Mutating an antibody Fv against guanylate kinase

The target is guanylate kinase from Bradymonadales, possibly a single domain of it: MAVKSVKDTMKKGVLFIVCGPSGVGKTTLAQHLLESCDRLTPSVSYTTRAPRKGEVDGVDYHFVDEDAFVEMRDRDQFAEWARVHGNFYGTPVAGILQAWKDDRDVLFDIDYQGASQLQERFPEDARSVLVIPPSIQVLEKRLRGRATDADAVIAQRLDAARHELAQFELYDYIIENDDFDVALQRLTAIYQACTQQMPLFRNRMMELLGE

The starting Fv, with heavy (HC) and light (LC) chains each numbered sequentially: VH: EVQLQQSGPELVQPGASVKISCKTSGYTETSYAYHWVKQSHGKSLEWIGGISTYTDKASYKQSFKDKATLTVDKSSSTAYMELNSLTSEDSAVYYCATRAFKYWGQGTLVTVSA VL: DILLTQSPAILSVSPGERVSFSCRASQSIDLYLHWFQQRINGSPRLLIEYADQLVSGIPSRFSGSGSGTDFTLTINSVESEDIADYYCQQFHVFLVTFGSGTKLEIK

Computed backbone of the complex, before any changes:
């Protein structure tokens, strides 16, 4: 008969954070990573933004009003939160813990403010990657290629991008997205390396050592 | 590193009021609720109430609703609790806490002399 | 109000023994339970959040388990510095409640 005491310890997984300025291609990279990595599941944030057509509550976001969001924040129920363009966004701690109970890793597509909060809260489990463009000029070209924005809006996005890139020392890893397949290969390699980090194996090592 | 510094001990007469302060330092942001906890000598912890720094709204345990008043001064990162109409049953150590009780003040002893 | 019942009221153990503290909630509080240590003349200190998440800087001999209504704090090998009162607390709703506490004594 097996001894059950070792199974009482909470299992942890990787909290994989992908950041980068708008237009760098991080969302597409994240999407492909999710498709190729069975353990990796996306984080579902809470937001005070109204749902858009086709969005499903509990799948795309947990849609709540501002009062409900503030109550959760005041109870410290968010692992990270920020106000973005007048709306609150936050990652529930309970969502992370549930993913770990389901033997999953969690992918976060958030900004540097959220990344800093997750790394402070989960310093052994959170690993962050900044996706950078080959140059600012390439990023500008990509933003203008979307063809729907006025020059003043493009200038604002470039200023925001420079500010986000200036936070580079926050991150554990940097990848350049010039060739998509190369960038995805590097991102995948970083994630796979993170799944082998020593802190994730403490319980396994105690079992191996008979402790 | 977040620190909560409470005001010093109070020795007061029955029927008086006292106002305890709780100053937060070490935060880069101050948007978390403050909570207040009573501990009478040799007794367990008892939640008094909490106040949101975002809404400025306070909520109280029913037994403290008419006893305590919670306020916050966001500009100085200081929370306050006023206790009124003090009796000997109010003699206790009072703690403040923030960020869902991750950080606690050192406690303020209130003694109501009979 | 959500009632938290801690048992036993007093635990008396020898150094090196494994000890467990029980906390039972009057209704489900999912994962929303904290454990605190309070040494003599000290403020409460957060040990475990969300029932089983060890707080940074807390010795690994402390662990937590449970969900719903039944929760356990465990010290694998008690040390003399662990002499304290231990409290559970729910934060499922804004109206916070604490358990009555369990006193740990070392023989």
């Amino acid at each position: 008969m097996a001894v059950k005491s070792v199974k009482d310890t909470m299992k942890k997984g990787v909290l994989f954070i992908v950041c980068g300025p708008s237009g760098v291609g991080k969302t597409t990279l994240a999407q492909h990573l999710l498709e190729s990595c069975d353990r990796l599941t996306p984080s579902v944030s809470y937001t005070t933004r109204a749902p858009r057509k086709g969005e499903v509550d509990g799948v795309d976001y947990h849609f709540v009003d501002e009062d409900a969001f503030v109550e959760m924040r005041d109870r410290d129920q968010f692992a990270e939160w920020a106000r973005v363009h007048g709306n609150f966004y936050g990652t529930p701690v309970a969502g992370i813990l549930q993913a770990w109970k389901d033997d999953r890793d969690v992918l976060f597509d958030i900004d540097y403010q959220g990344a800093s909060q997750l790394q402070e809260r989960f310093p052994e489990d959170a690993r962050s990657v900044l996706v950078i463009p080959p140059s600012i000029q390439v990023l500008e070209k990509r933003l203008r290629g979307r063809a729907t924005d006025a020059d003043a809006v493009i200038a604002q996005r470039l200023d925001a991008a420079r500010h986000e890139l200036a936070q580079f020392e926050l991150y554990d890893y940097i990848i350049e997205n010039d060739d998509f397949d190369v960038a995805l290969q590097r991102l995948t390699a970083i994630y796979q390396a993170c799944t082998q980090q020593m802190p994730l194996f403490r319980n396994r090592m105690m079992e191996l050592l008979g402790e | 590193e977040v620190q909560l510094q409470q005001s010093g001990p109070e020795l007061v007469q029955p029927g008086a009021s006292v106002k305890i302060s709780c100053k937060t330092s070490g935060y880069t942001e101050t948007s978390y609720a403050y909570h207040w906890v009573k501990q009478s000598h040799g007794k367990s912890l008892e939640w008094i109430g909490g106040i949101s720094t975002y809404t400025d709204k306070a909520s109280y345990k029913q037994s403290f609703k008419d006893k305590a008043t919670l306020t916050v001064d966001k500009s100085s990162s200081t929370a306050y609790m006023e206790l009124n109409s003090l009796t000997s049953e109010d003699s206790a150590v009072y703690y403040c806490a923030t960020r869902a009780f991750k950080y606690w003040g050192q406690g303020t002893l209130v003694t109501v002399s009979a | 109000d959500i009632l938290l019942t801690q048992s036993p009221a007093i635990l008396s153990v020898s150094p090196g023994e494994r000890v467990s503290f029980s906390c039972r909630a009057s209704q489900s509080i999912d994962l929303y339970l904290h454990w605190f240590q309070q040494r003599i003349n000290g403020s409460p200190r957060l040990l475990i959040e969300y029932a089983d998440q060890l707080v940074s800087g807390i010795p690994s001999r402390f662990s937590g388990s449970g969900s719903g209504t039944d929760f356990t704090l465990t010290i694998n090998s008690v040390e003399s510095e662990d002499i304290a009162d231990y409290y559970c607390q729910q934060f499922h709703v804004f109206l916070v409640t604490f358990g009555s506490g369990t006193k740990l004594e070392i023989k």

All structures and binding outcomes here are computational predictions, and none has been measured.

What does LC E49→D do to the starting design? Predicted binding stays about the same. This framework glutamate forms a salt bridge with target R121, whereas aspartate, one carbon shorter, hardly reaches it. The full bridge seems dispensable, at least while the negative charge remains nearby. The starting design stays the best design so far.

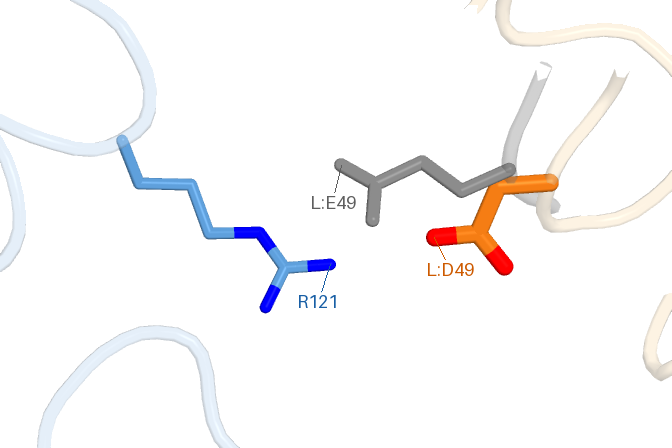
LC E49→D beside target R121, with the old side chain in gray, the new one in orange and target residues in blue. The close-ups each come from a single predicted structure, whose polar contacts are dashed; the discussion ignores those that don't recur across predictions.

How does HC S31→V / LC E49→G fare? The modelled interaction gets much weaker, and the variant is dropped. HC S31, in CDR-H1, hydrogen-bonds to target R73 through its backbone, but the variant has no reliable placement from which to read contacts. Branched valine may crowd that spot, while glycine removes the charge facing target R121. Either could be responsible.

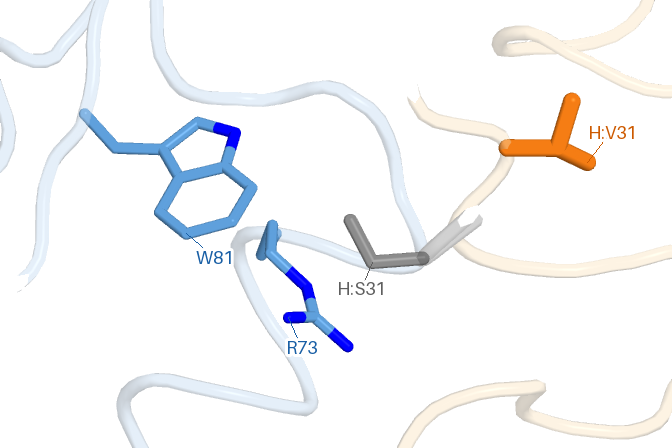
HC S31→V near target R73 and W81, with the variant overlaid on the earlier design's pose.

What follows from HC S52→E / LC Y50→W? The pair is predicted to weaken binding greatly, leaves the docking uncertain and is not kept. HC S52, in CDR-H2, hydrogen-bonds to target D74, so glutamate would put one acid beside another. LC Y50, in CDR-L2, hydrogen-bonds to the backbone of target D76 and lies against target V93 and L97. Tryptophan is bulkier and lacks the hydroxyl, so it may fit poorly too.

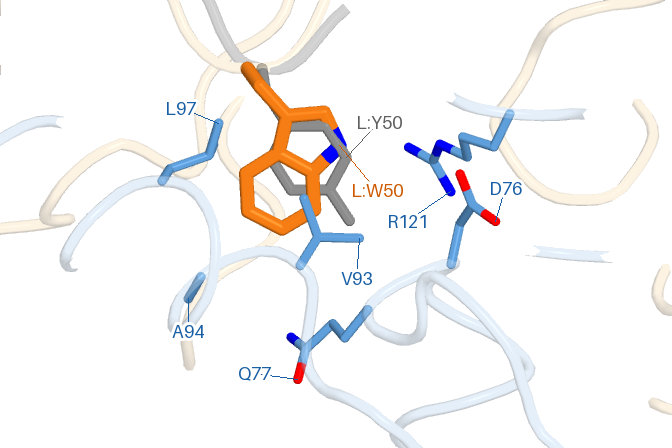
LC Y50→W among target D76, Q77, V93, A94, L97 and R121.

What about HC R99→M, in CDR-H3? This variant is less likely to bind, by the model, and is set aside. The arginine only grazes target D76, yet with methionine the complex cannot be placed with confidence. So faint a contact does not explain the loss. Arginine may supply a useful positive charge near the target's acidic residues, or help shape its own loop.

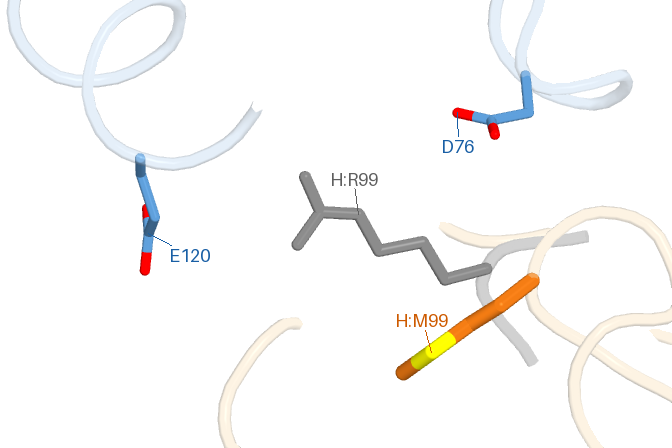
HC R99→M with target D76 and E120.

How does the design respond to HC E29→Q / LC D52→R? It is expected to be a far weaker binder, with no dependable pose, and neither mutation stays. HC E29, in CDR-H1, has no consistent contact to lose. LC D52, in CDR-L2, rests against target M10 and forms a salt bridge with target K101. Arginine would turn that attraction into repulsion, a plausible cause, though it is not tested alone.

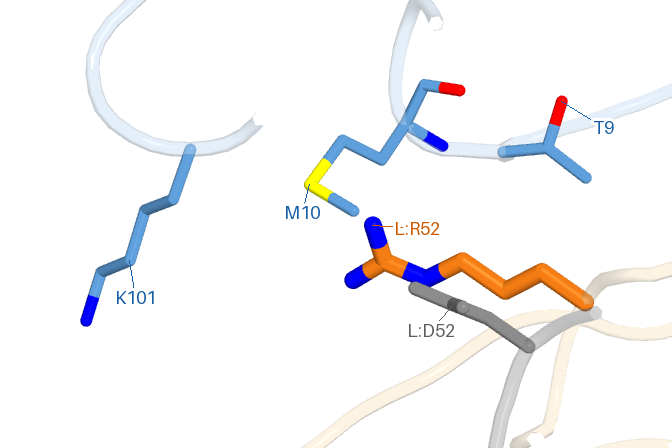
LC D52→R near target T9, M10 and K101.

What happens with HC E29→D / HC R99→A? Predicted binding weakens sharply, and the starting design remains the best so far. Neither original residue has a firm contact, and the variant's position on the target is unresolved, so contacts offer little explanation. Together with the methionine result, this suggests a role for arginine at HC 99, although the shorter acid at HC 29 may contribute.

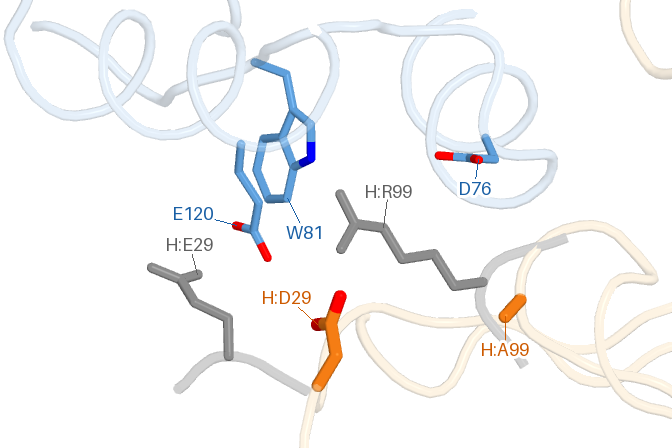
HC E29→D / HC R99→A with target D76, W81 and E120.

What is the effect of HC Y54→F / HC A100→S? The modelled interaction becomes far weaker, no clear binding mode emerges, and both are discarded. HC Y54, in CDR-H2, hydrogen-bonds to target E66 and R83 and sits against target E66, V70, R73 and F88. Phenylalanine keeps the ring but loses the hydrogen-bonding hydroxyl. Serine adds a hydroxyl where HC A100, in CDR-H3, fits against target D76, perhaps without room for it. Their effects cannot be separated.

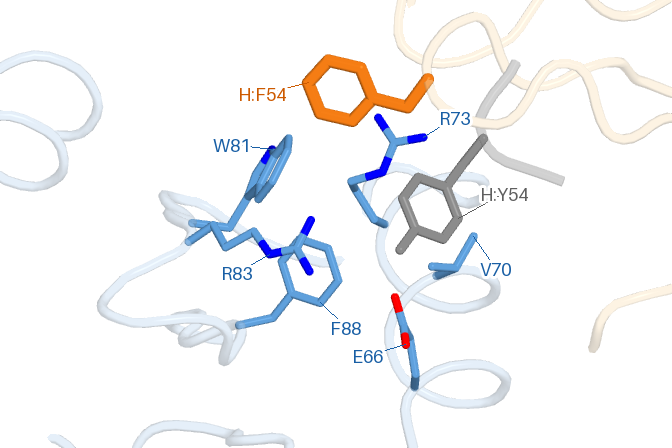
HC Y54→F among target E66, V70, R73, W81, R83 and F88.

Where does LC Y32→R / LC Y50→H lead? The variant is much less likely to bind, by the model, and is abandoned without a trustworthy pose. LC Y32, in CDR-L1, lies against target Q77, and flexible, charged arginine may be a poor substitute for its flat ring. At LC 50, histidine is shorter and more polar than tyrosine, so it probably struggles both to reach the backbone of target D76 and to cover target V93 and L97.

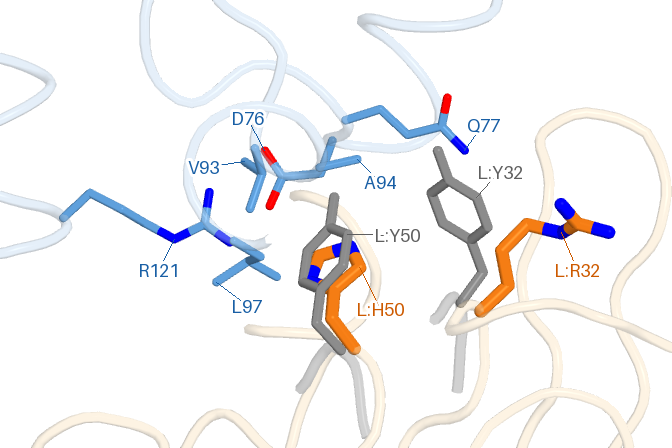
LC Y32→R / LC Y50→H overlaid on the earlier design's pose, with target D76, Q77, V93, A94, L97 and R121.

How about HC Y32→N / LC Y32→N? This is predicted to weaken binding severely, and the starting design stands. The HC tyrosine, in CDR-H1, only brushes target R73, while the LC tyrosine contacts target Q77. With both rings replaced by small amides, the model finds no convincing arrangement. Lost packing at the interface or within the loops could account for this, but the share of each mutation is unknown.

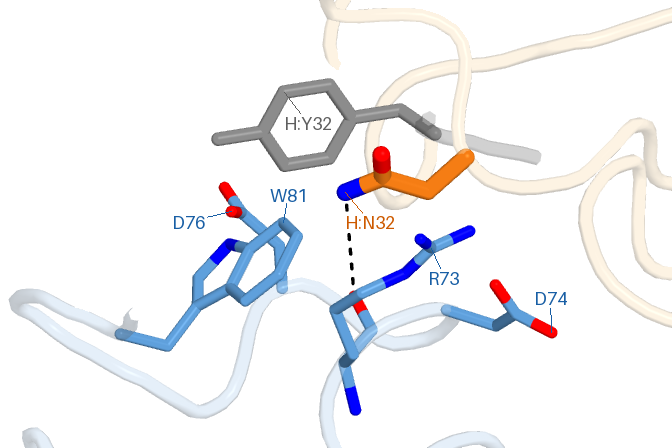
HC Y32→N with target R73, D74, D76 and W81.

What comes of HC S31→G? The modelled interaction is essentially unchanged. Glycine keeps the hydrogen bond to target R73, as expected for a bond made by the backbone. The serine side chain therefore seems to add little, though this does not show that a larger one would fit. With no clear gain, serine stays.

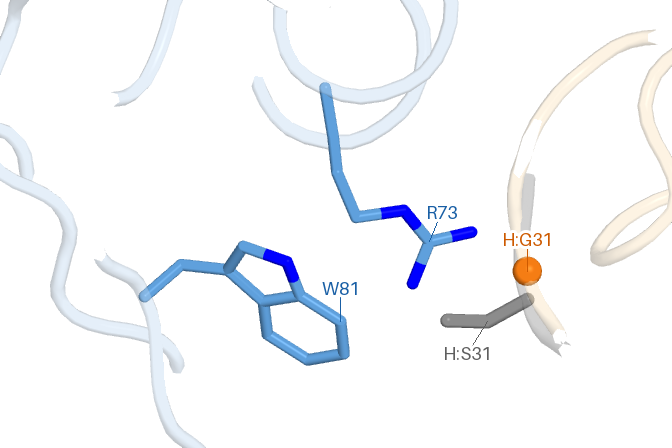
HC S31→G beside target R73 and W81.

How does HC S52→H / LC D52→R turn out? It is expected to be a much weaker binder, its placement is uncertain, and it is rejected. Histidine puts a bulky ring where serine hydrogen-bonds to target D74, and arginine again replaces the acid paired with target K101. Both variants carrying this charge reversal fare badly, which casts suspicion on it without clearing histidine.

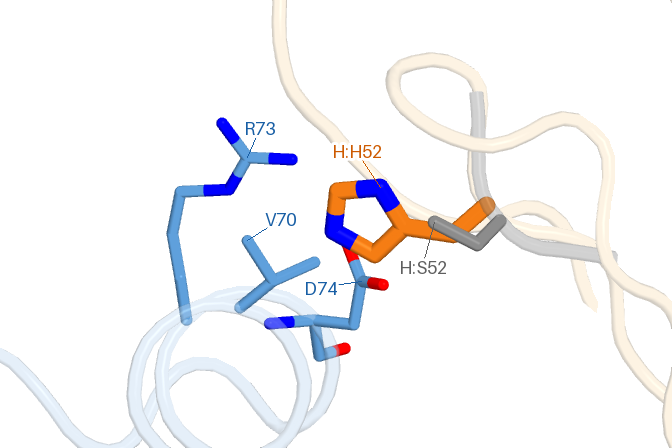
HC S52→H near target V70, R73 and D74, with the variant overlaid on the earlier design's pose.

What does HC A33→N / HC S52→N do? The modelled interaction gets stronger, making this the best design so far. In CDR-H1, alanine at HC 33 simply rests against target D74. Asparagine keeps that contact, also lies against target D76, and hydrogen-bonds to both D76 and the backbone of target R73. At HC 52, asparagine gives up serine's bond to target D74 and leans on R73 instead.

The binder also shifts. HC H35 gains a hydrogen bond to target D76 and HC T55 gains one to target R73, while HC E29 comes near the like-charged target E120. HC Y54 loses its packing with target F88, LC L31 with target K101, and LC D52 with target M10. The richer hydrogen bonding probably outweighs these costs, but neither mutation can be credited alone.

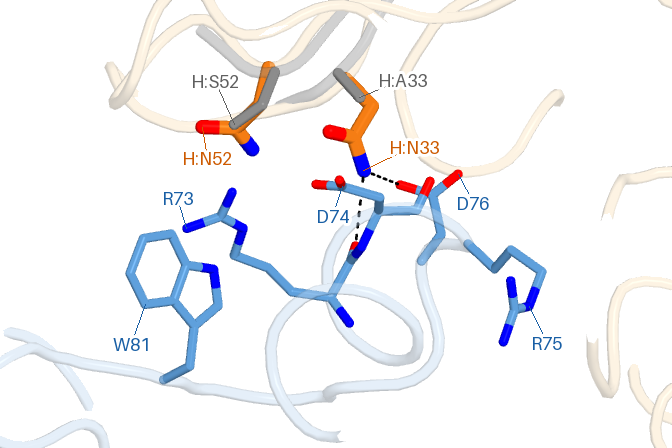
HC A33→N / HC S52→N with target R73, D74, R75, D76 and W81, the old binder overlaid on the new pose.

What happens when LC H92→N / LC F94→N, both in CDR-L3, are added? They are predicted to strengthen binding, and both are carried forward. LC H92 makes backbone hydrogen bonds to target R75 and Q77, of which asparagine retains only the first. LC F94 makes a backbone hydrogen bond to target R75, while its replacement scarcely meets that residue. These contacts do not explain the gain. Smaller polar side chains may let the loop settle better against this polar surface.

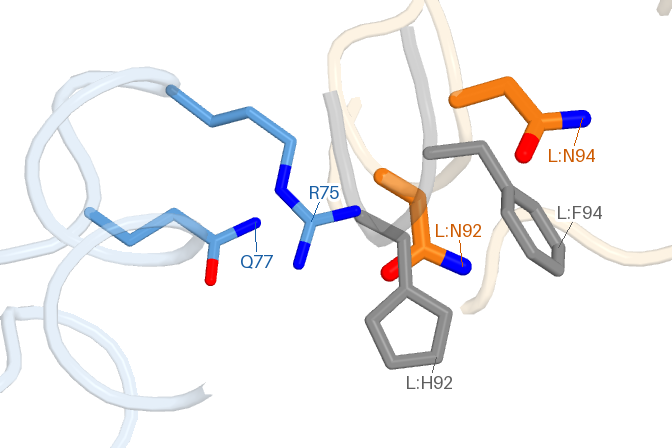
LC H92→N / LC F94→N beside target R75 and Q77.

How does HC N33→S / HC A100→R compare with the best design so far? It is far less likely to bind, by the model, with no settled pose, so neither mutation is kept. HC N33 now hydrogen-bonds to the backbones of target R73 and D74 as well as to target D76, a network that serine is probably too short to span. Arginine at HC 100 might seem a good partner for target D76, but it may not fit where alanine sits. Both replacements for that alanine accompany large predicted losses, though neither is tried alone.

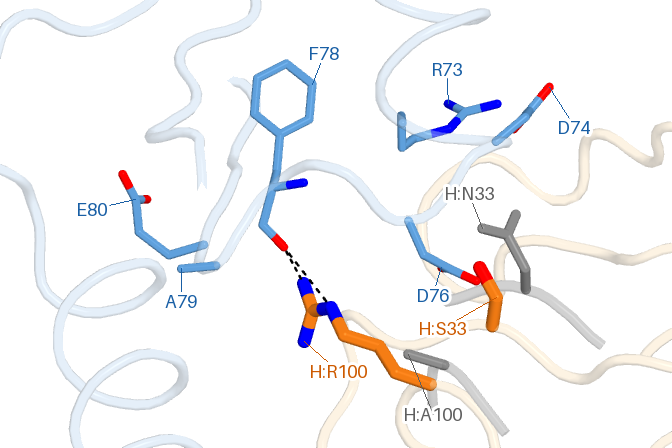
HC N33→S / HC A100→R with target R73, D74, D76, F78, A79 and E80.

What does HC T55→D, in CDR-H2, bring? The modelled interaction gets much stronger, and the mutation is kept. Threonine's hydrogen bond to target R73 becomes a salt bridge. Elsewhere, HC E29 gains a hydrogen bond to target S116 and contact with target Q117, and HC K57 settles against target V70. This single mutation accounts for the gain, most likely by giving the arginine a complementary charge and steadying the HC loops.

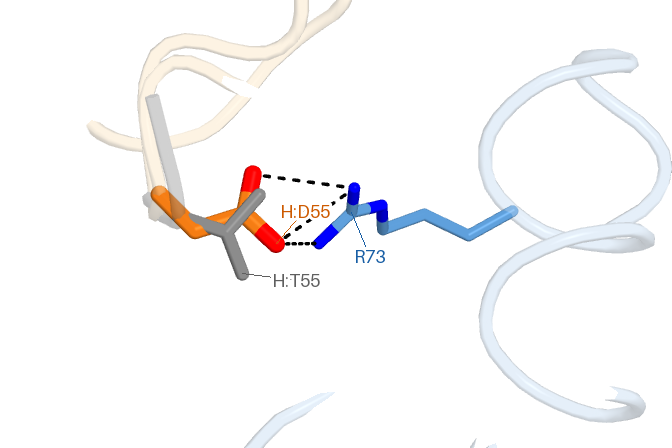
HC T55→D beside target R73.

The best design overall carries HC A33→N / HC S52→N / HC T55→D / LC H92→N / LC F94→N. It has a confidently modelled interface and is expected to be a far stronger binder than the starting design.

Its sequence is: VH: EVQLQQSGPELVQPGASVKISCKTSGYTETSYNYHWVKQSHGKSLEWIGGINTYDDKASYKQSFKDKATLTVDKSSSTAYMELNSLTSEDSAVYYCATRAFKYWGQGTLVTVSA VL: DILLTQSPAILSVSPGERVSFSCRASQSIDLYLHWFQQRINGSPRLLIEYADQLVSGIPSRFSGSGSGTDFTLTINSVESEDIADYYCQQFNVNLVTFGSGTKLEIK

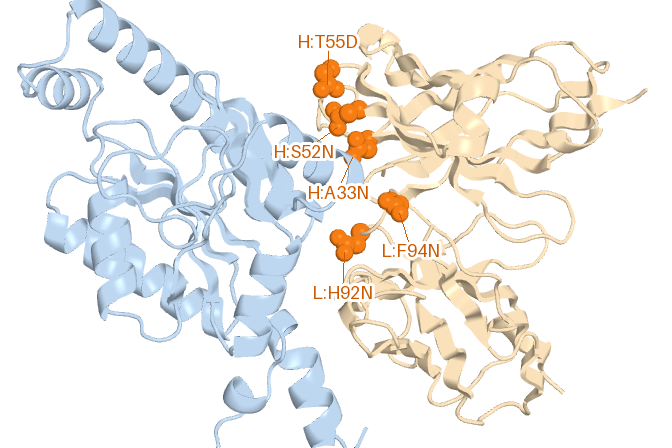
The whole final complex, with the target in pale blue, the binder in pale orange and side chains that differ from the start as orange spheres.

The predictions favor a binder that meets the target's R73 to Q77 stretch, where a helix runs into a loop, with compact polar groups and matching charges. The clearest preference is aspartate at HC 55, opposite target R73. Asparagines at HC 33 and 52 are favored as a pair, with HC N33 and HC H35 hydrogen-bonding to target D76 and HC K57 forming a salt bridge with target D74. Asparagines at LC 92 and 94, near target R75, are also favored together.

Around this polar center, the model favors keeping aromatic rings: HC Y54 against target W81, R83 and F88, LC Y32 against target Q77 and A94, and LC Y50 against target V93, L97 and the backbone of D76. It also favors arginine at HC 99, which ends up bonded to the backbone of target E120. LC 49 tolerates either acid near target R121, and HC 31 tolerates serine or glycine.

The predictions argue against replacing HC R99 with a neutral side chain. On the less certain evidence of paired mutations, they also discourage replacing the interface tyrosines, enlarging HC A100, putting glutamate or histidine at HC 52, and placing a positive charge at LC 52 near target K101.